# Reshaping a minibinder for potassium-transporting ATPase subunit C

A proline sits in a loop of potassium-transporting ATPase subunit C, offering its rigid, nonpolar ring to a binding partner. It borders a site otherwise built largely from helices, where leucines and alanines lie among charged residues.

The target sequence: MMIKPPKKILQPVGRAIAQYKMLRDGDRVLLGLSGGKDSLALLIVLKHLQRHAPIKFELAACTIDPEIPGFDPSPLKTFLAELEVPYFYESEDLVALANQYMKGDSFCSFCSRQKRGKLYTVCRREGYNVLALAQHLDDLAESFVMSAFNAGQLRTMKAHYLNNEKDVRIIRPFVRVRENQTRDFALSAGLPVIPDNCPACFAKPQARQHFKQLLLAEEQRNKHLYANLWTAMQPLISDDNHAGLAGLVEELDE

The starting minibinder, 66 residues long: SIEKVLKEVAKMNDAEKLEFFKVLAWYNIGGGDDEDTKDFNSFLAKLEMKKAKDEDLKKLLKRFIR

In silico complex, binder last:
């Protein structure tokens, strides 16, 4: 099975990987595969890069089952087998953990942190030194604006960072990719997206949805909005800046 | 300009050239077909083995600009 990602996704992904040194020869990459459109799109992109990138890396995927009604990973298991990508399936009763340990957070925030911790555990257990996550430019921009408006802080997600225990590198290859690009690709390629049936996620904080709608509305008035937000976020996205070599290559692109 | 880029690349040692061409390869991952990718990876292998010629370098750069 040979699903090819569109050039308009591959080009910004390649730029992000190079700019932030996300992939290195010999890396063993575990993809956090939620079953949503973005993580499935990233699966296909990483599989494409295994065949076409200038370095060699290993790829596996891992799903953290939240143990909520309606979550059915069967399409993912079949799909990963067809792609010949090793697949790890982990289960965690996130509702029980939230009832026992959650303090002041929304369930969705707690759930995300617990899933990431479990993914680190799988990385250590199975020998993966890189965790790939599918957040995109829209996610980063929404987080940036929400942090500024609600907390008075200049903060967003990083493109590439080392976890607190310093044993897993986290990468976000989609940081230069727009949400509509991943959505459109997942639909046109017929990827097996798992519907979101989590009752707690239907009660998502209105603040995140509000900022998504605010930014999309402003984009109608300023088509350069996301390019400008990308530029403004640069100091926040990485502790390490390799713009010199990327800048030189970009002179060829003129 | 390609001329400016060639001047900067000429100042690089072998390790720096290899890193520059890996960055170039990543920038082109969506820009060409599968044969272009294979050709680029073949050149990187030659560069790692110190068998790459300046003529091949210029040809490769011209393939990935307009």
């Amino acid at each position: 099975m040979m699903i090819k990602p569109p050039k308009k996704i591959l080009q910004p992904v390649g730029r992000a990987i190079a700019q932030y040194k996300m992939l290195r020869d010999g890396d063993r990459v575990l993809l956090g595969l939620s079953g949503g459109k973005d993580s499935l799109a990233l699966l296909i992109v990483l599989k494409h890069l295994q065949r076409h990138a200038p370095i060699k890396f290993e790829l596996a995927a891992c799903t953290i089952d939240p143990e909520i009604p309606g979550f059915d990973p069967s399409p993912l298991k079949t799909f990963l087998a067809e792609l010949e990508v090793p697949y790890f399936y982990e289960s965690e009763d996130l509702v029980a953990l939230a009832n026992q340990y959650m303090k002041g957070d929304s369930f969705c925030s707690f759930c995300s942190r617990q899933k990431r911790g479990k993914l680190y555990t799988v990385c250590r257990r199975e020998g993966y030194n890189v965790l790939a996550l599918a957040q995109h430019l829209d996610d980063l921009a929404e987080s940036f604006v929400m942090s500024a408006f609600n907390a008075g802080q200049l903060r967003t997600m990083k493109a590439h960072y080392l976890n607190n225990e310093k044993d897993v590198r986290i990468i976000r290859p989609f940081v230069r990719v727009r949400e509509n690009q991943t959505r459109d690709f997942a639909l046109s390629a017929g990827l097996p997206v798992i519907p979101d049936n989590c009752p707690a996620c239907f009660a998502k904080p209105q603040a995140r949805q509000h900022f998504k709608q605010l930014l999309l509305a402003e984009e109608q008035r300023n088509k350069h909005l996301y390019a400008n937000l990308w530029t403004a976020m640069q100091p926040l996205i990485s502790d390490d800046n390799h713009a010199g070599l990327a800048g030189l290559v970009e002179e060829l692109d003129e | 300009s390609i001329e400016k880029v060639l001047k900067e690349v000429a100042k690089m040692n072998d390790a720096e050239k290899l890193e520059f061409f890996k960055v170039l390869a990543w920038y082109n991952i969506g820009g060409g077909d599968d044969e272009d990718t294979k050709d680029f990876n073949s050149f990187l292998a030659k560069l790692e083995m110190k068998k790459a010629k300046d003529e091949d370098l210029k040809k490769l750069l011209k393939r990935f600009i307009r």

None of these binders has been made or tested; all structures and binding effects are predictions.

At the start, the binder's second helix sets Trp26 among target Ile17, Leu49 and Pro54, and Tyr27 against target Arg15, Ala18 and Val249. Its first helix meets target Leu248 and Leu252. Each mutant is made from, and compared with, the working design, meaning the best one so far.

## p.Lys11Glu, p.Glu16Gln, p.Val23Thr and p.Asp34Ser

In this model, these replacements appear to leave the binder about as good at binding as before. In the second helix, Thr23 keeps valine's contact with target Val249 but gives up Leu245. The other new residues make no lasting contact, while binder Glu19 gains a salt bridge to target Lys21. The starting sequence remains the working design.

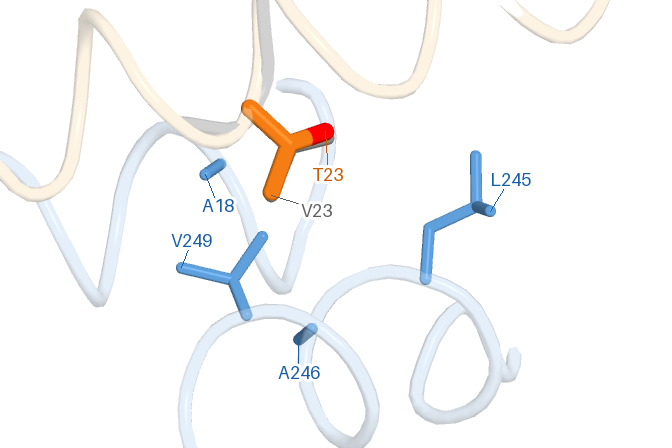
Binder p.Val23Thr beside target Leu245 and Val249, with the old side chain gray, the new one orange and target residues blue. The close-ups each come from a single predicted structure, whose polar contacts are dashed; the discussion ignores those that don't recur across predictions.

## p.Ile2Lys, p.Val5Thr, p.Gly30Ser and p.Thr37Ile

The model says this set greatly weakens the interface, and it is dropped. Beforehand, binder Val5 rests on target Leu248 and Leu252, Ile2 grazes that same Leu252, loop residue Gly30 skims target Leu10, and Thr37 meets target His52. The mutant cannot be placed reliably, so its contacts offer no explanation.

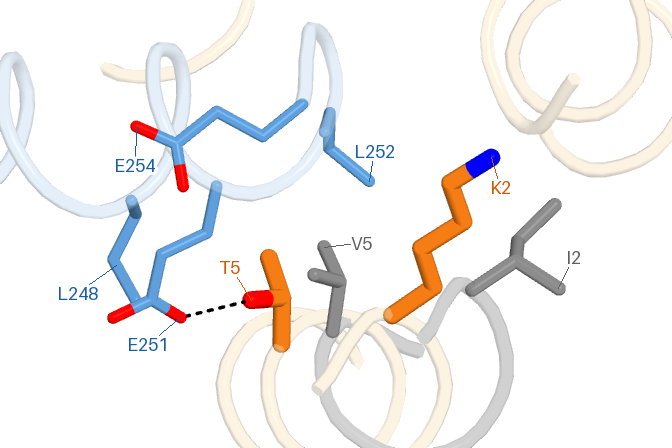
Binder p.Val5Thr and p.Ile2Lys with target Leu248, Glu251 and Leu252.

## p.Ile2Val, p.Val23Trp, p.Asp34Thr and p.Leu44Ile

These changes seem to hurt predicted binding and are not kept. They alter binder Val23, which lies against target Leu245 and Val249, and third-helix Leu44, which touches target Pro54. Tryptophan may be too bulky for valine's place, but the mutant's position on the target is uncertain.

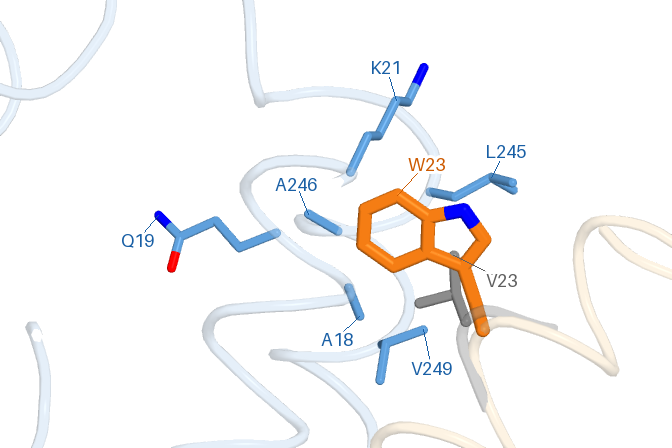
Binder p.Val23Trp with target Ala18, Leu245 and Val249.

## p.Val23Tyr, p.Tyr27Val, p.Ile29Phe and p.Thr37Tyr

This variant shows far poorer predicted binding and is set aside. No dependable arrangement emerges. Valine probably cannot replace binder Tyr27's broad contact, and it lacks the hydroxyl that bonds to target Glu250. The added rings could also cause crowding, including where binder Ile29 meets target Leu10, Leu49 and His52.

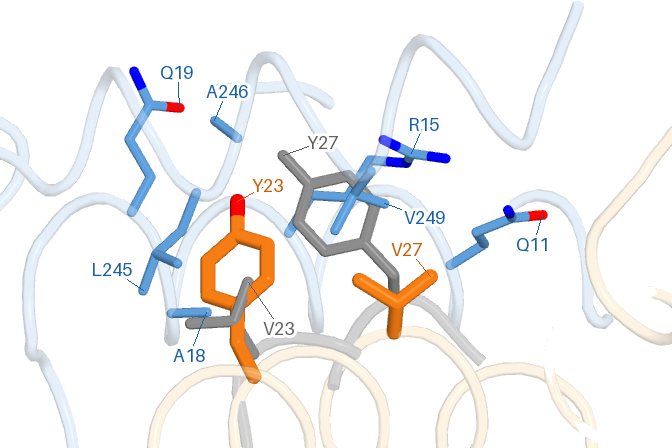
Binder p.Tyr27Val and p.Val23Tyr with target Arg15, Ala18 and Val249.

## p.Val5Thr, p.Glu19Asp, p.Asn28Arg and p.Gly31Asn

With these replacements, the complex is predicted to form more readily, and all four enter the working design. In the second helix, where Asn28 had no stable partner, the longer, positive Arg28 forms a salt bridge with target Asp253. Binder Thr5 retains valine's contacts with target Leu248 and Leu252 and adds a hydrogen bond to the former's backbone.

Binder Asp19 and Asn31 only brush the surface. Elsewhere, binder Ile2 and Phe40 settle against target Leu252, while binder Thr37 and Leu44 disengage. The new polar bonds plausibly help, though neither is tested alone.

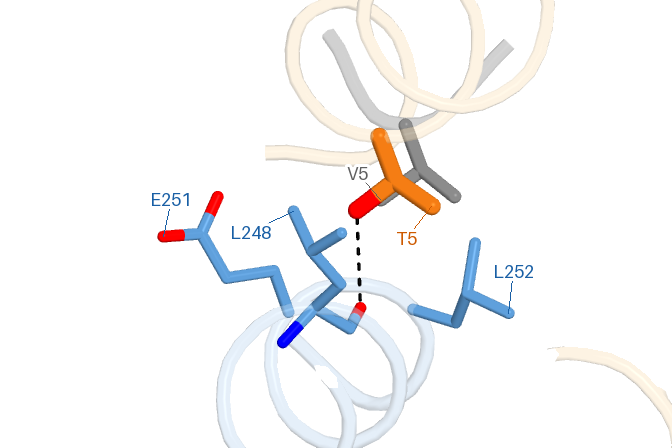
Binder p.Val5Thr with target Leu248, Glu251 and Leu252.

## p.Phe20Gly and p.Leu60Phe

Under this pair, modelled binding is far worse, so neither stays. Binder Phe20, in the second helix, covers target Leu245, Leu248 and Val249, whereas fourth-helix Leu60 hardly reaches target Pro54. Stripping away the Phe20 ring is the likelier cause, although the mutant has no trustworthy placement.

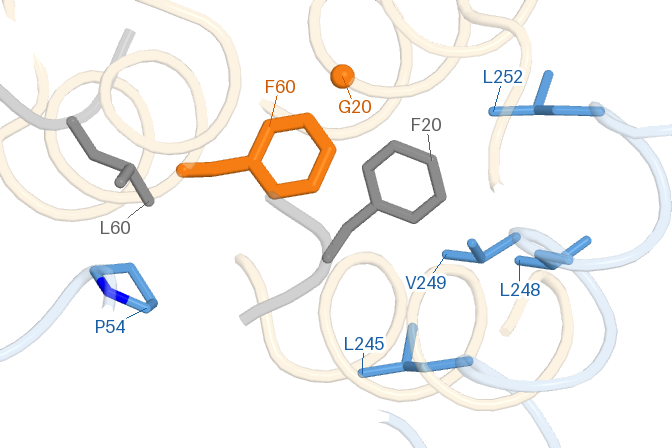
Binder p.Phe20Gly and p.Leu60Phe, laid onto the earlier design's pose, with target Pro54, Leu245, Leu248 and Val249.

## p.Thr5Val, p.Lys11Glu, p.Val23Thr and p.Asn31Gly

In this model, the combination appears to leave the binder worse at binding, and it is discarded. Binder Val5 cannot make threonine's hydrogen bond to target Leu248. Binder Thr23 holds only target Val249, losing Ala18, His242 and Leu245, and binder Glu11 and Gly31 have no regular partners. Either loss could contribute.

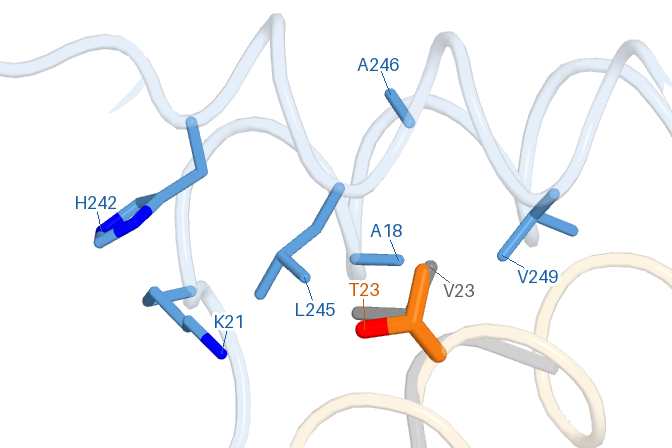
Binder p.Val23Thr with target Ala18, His242, Leu245 and Val249.

## p.Ser1Met, p.Ile2Lys, p.Arg28Asn and p.Gly30Tyr

The model says these replacements sharply weaken the interface, so the working design stands. They remove the arginine paired with target Asp253, put a charge where binder Ile2 meets target Leu252, and swap a flexible loop glycine for a large ring. Each could be costly, but the new contacts are too uncertain to tell.

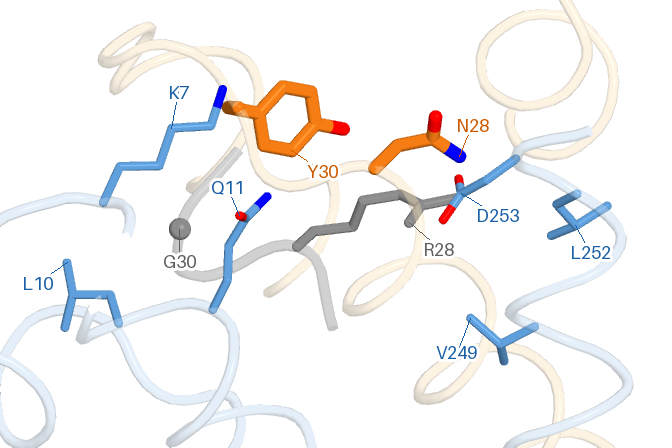
Binder p.Gly30Tyr and p.Arg28Asn, laid onto the earlier design's pose, with target Lys7, Leu10 and Asp253.

## p.Met12Phe and p.Leu60Ile

This change seems to help predicted binding, and both replacements carry forward. In the loop after the first helix, Phe12 lies against target Leu245 and Leu248, which methionine only skimmed. Binder Ile60 likewise firms up a glancing contact with target Pro54. Better coverage of nonpolar surface is a reasonable explanation at either position.

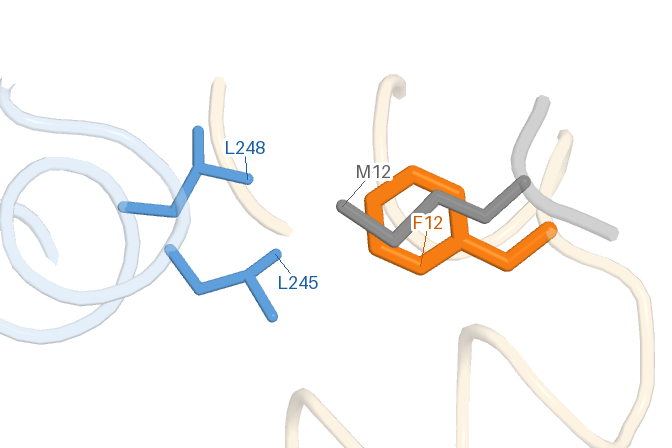
Binder p.Met12Phe with target Leu245 and Leu248.

## p.Val23Thr, p.Gly32Ala, p.Asn41Leu and p.Asp56Glu

This variant shows better predicted binding and becomes the working design. Loop residue Ala32 gains contact with target His52, binder Thr23 again relinquishes target Leu245, and binder positions 41 and 56 stay off the interface. Binder Asp19 now touches that leucine and pairs with target Lys21, while binder Lys22 shifts from target Ile55 to Pro54.

Threonine at position 23 has now accompanied neutral, worse and better outcomes, so it cannot simply take the credit.

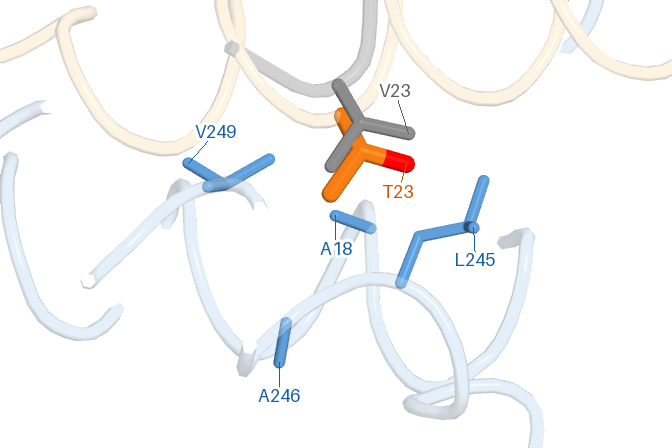
Binder p.Val23Thr with target Ala18, Leu245 and Val249.

## p.Arg28Asn and p.Asn31Leu

With this pair, the complex is expected to form much less readily, and neither is kept. Binder Asn28 still hydrogen-bonds to target Asp253, but the charge pairing is gone. In the loop, Leu31 merely leans on target Lys7, where asparagine made a hydrogen bond. Both replacements seem less suited to their charged partners.

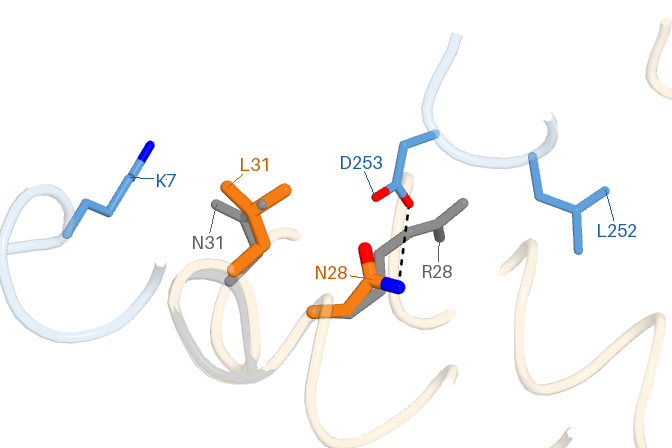
Binder p.Arg28Asn and p.Asn31Leu with target Lys7 and Asp253.

## p.Arg28His and p.Gly30Lys

Under these replacements, computed binding is worse, leaving the working design unchanged. Histidine, usually neutral, reduces the salt bridge with target Asp253 to a hydrogen bond. Binder Lys30 stretches along target Lys7, Leu10 and Gln11, hydrogen-bonding to the last. Those additions apparently cannot offset losing arginine's charge, glycine's flexibility, or both.

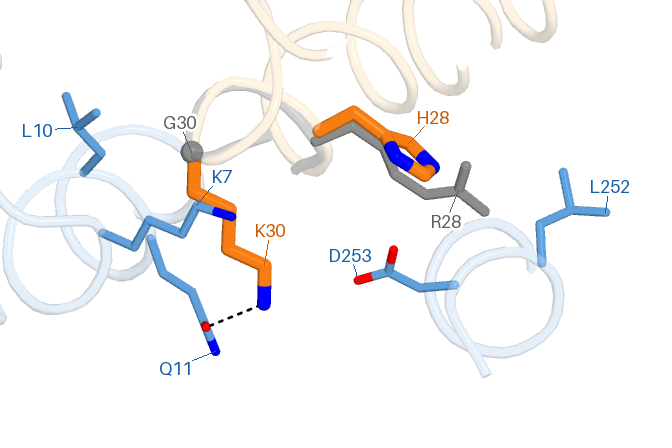
Binder p.Gly30Lys and p.Arg28His with target Lys7, Gln11 and Asp253.

## p.Lys22Asn and p.Leu24Ala

In this model, the pair appears to leave the binder far worse at binding, and it is dropped. Both second-helix side chains get shorter: Asn22 loses target Pro54, and Ala24 keeps target Val249 but loses Leu252. The binder's loop also sheds contacts with target Lys4, Lys7 and His52, suggesting a disturbance beyond the replaced positions.

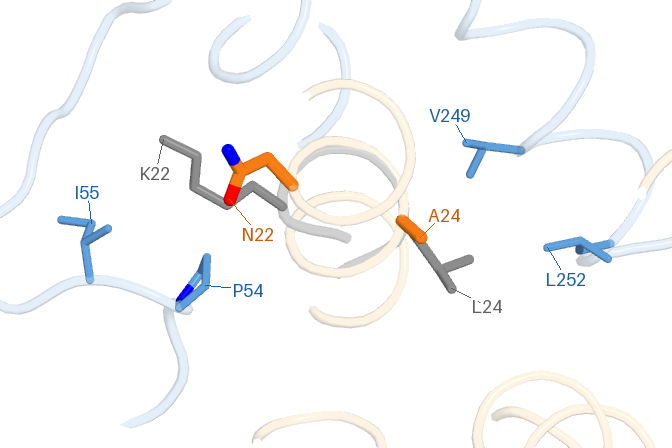
Binder p.Leu24Ala and p.Lys22Asn with target Pro54, Val249 and Leu252.

## p.Lys22Leu and p.Lys51Asp

The model says these replacements strengthen the interface, and both are adopted. Binder Leu22 touches target Pro54 just as lysine did, but a wholly nonpolar side chain may suit the ring better. Third-helix position 51 makes no lasting contact either way, though its charge reversal could matter indirectly. Binder Arg28 adds a hydrogen bond to the backbone of target Leu252.

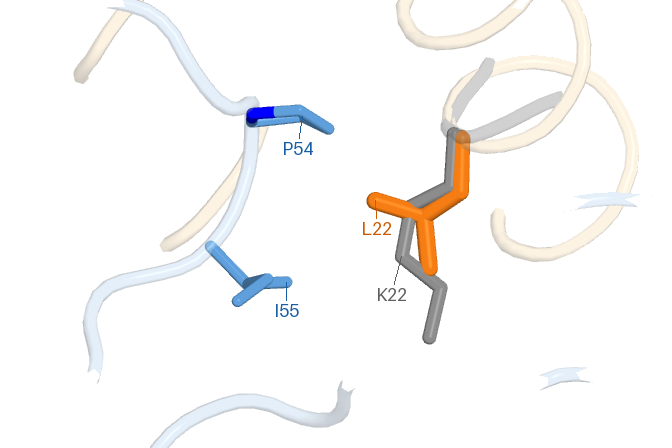
Binder p.Lys22Leu with target Pro54 and Ile55.

## p.Ile2Arg and p.Asp33Glu

This change seems to hurt predicted binding badly and is rejected. Binder Arg2 abandons isoleucine's contact with target Leu252. In the loop, Asp33 had a salt bridge to target Lys4 and a hydrogen bond to target His52, and Glu33 keeps neither. Since its charge is unchanged, side-chain length may matter here.

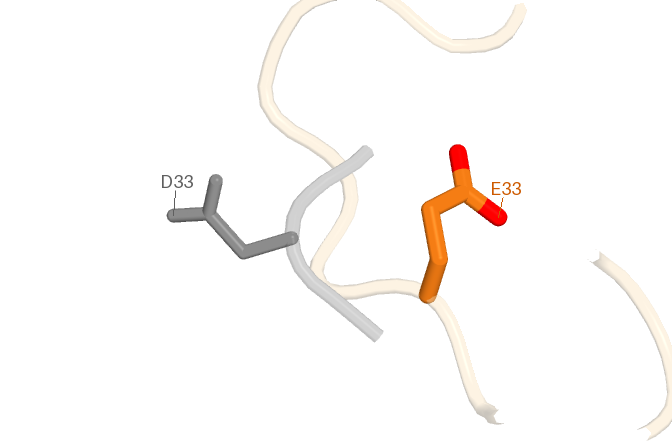
Binder p.Asp33Glu, with the old binder laid onto the new pose and no target residue near enough to draw.

## p.Thr5Trp, p.Ala25Val, p.Tyr27Glu and p.Ile29Val

This variant shows much poorer modelled binding and goes no further. Binder Glu27 retains only target Arg15, giving up tyrosine's contacts with Ala18, Ala246, Val249 and Glu250. Binder Val29 loses target His52, while binder Trp5 and Val25 keep their nonpolar partners. The missing tyrosine ring is the leading suspect, though it is not isolated.

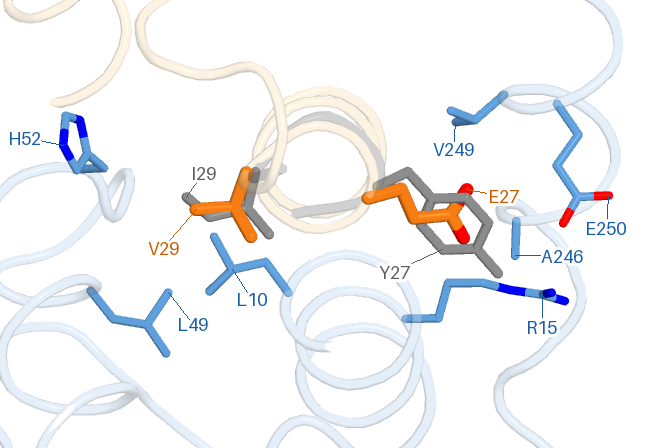
Binder p.Tyr27Glu and p.Ile29Val with target Arg15, His52 and Val249.

## p.Thr23Tyr and p.Gly30Ile

With these replacements, the complex is predicted to form far less readily, so neither is retained. Yet binder Tyr23 spreads from target Val249 to neighbours including Ala18 and Leu245, and binder Ile30 engages target Lys7, Leu10 and Gln11. Meanwhile, binder Phe12 and Asp19 lose target Leu245, and binder Tyr27 loses target Ala18. The added bulk may displace contacts worth more than its own.

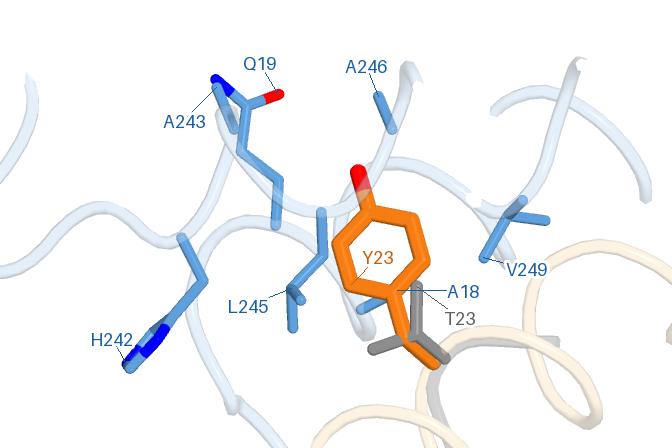
Binder p.Thr23Tyr with target Ala18, His242, Leu245 and Val249.

## The resulting design

The best design overall is the working design reached with p.Lys22Leu and p.Lys51Asp: SIEKTLKEVAKFNDAEKLDFFLTLAWYRIGNADDEDTKDFLSFLAKLEMKDAKDEELKKILKRFIR

It also carries p.Val5Thr, p.Met12Phe, p.Glu19Asp, p.Val23Thr, p.Asn28Arg, p.Gly31Asn, p.Gly32Ala, p.Asn41Leu, p.Asp56Glu and p.Leu60Ile. It is predicted to bind far better than the start, with a confidently modelled interface.

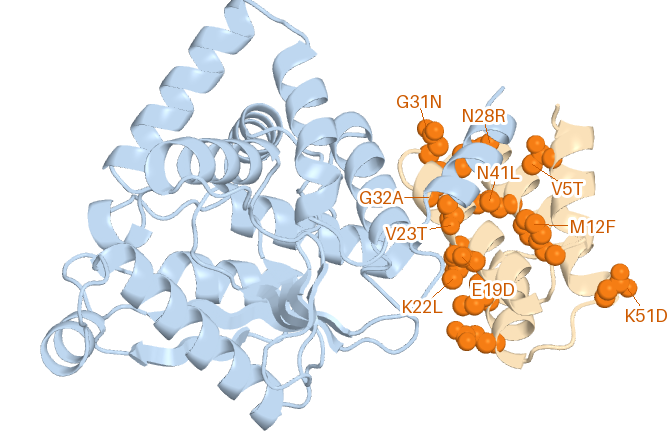
The whole final complex, with the target pale blue, the binder pale orange and side chains that differ from the start as orange spheres.

## What this target wants

The predictions favor a nonpolar core centred on the binder's second helix. Aromatic Trp26, never replaced here, and Tyr27 make broad contacts. Binder Ile2, Phe12, Phe20 and Leu24 cover the target's strip of Leu245, Leu248, Val249 and Leu252, while binder Leu22 meets target Pro54 and binder Ile29 meets target Leu10 and Leu49.

Around that core, they favor matched polar partners: binder Arg28 for target Asp253, binder Asn31 for target Lys7, binder Asp33 for target Lys4 and His52, and binder Thr5 for target Glu251.

They argue against large rings at binder position 23, replacing Gly30, adding charge at position 2, shrinking positions 20, 24 or 27, and giving up Arg28. Every mutant combines replacements, so these preferences remain inferences, best supported where the same pattern recurs in different combinations.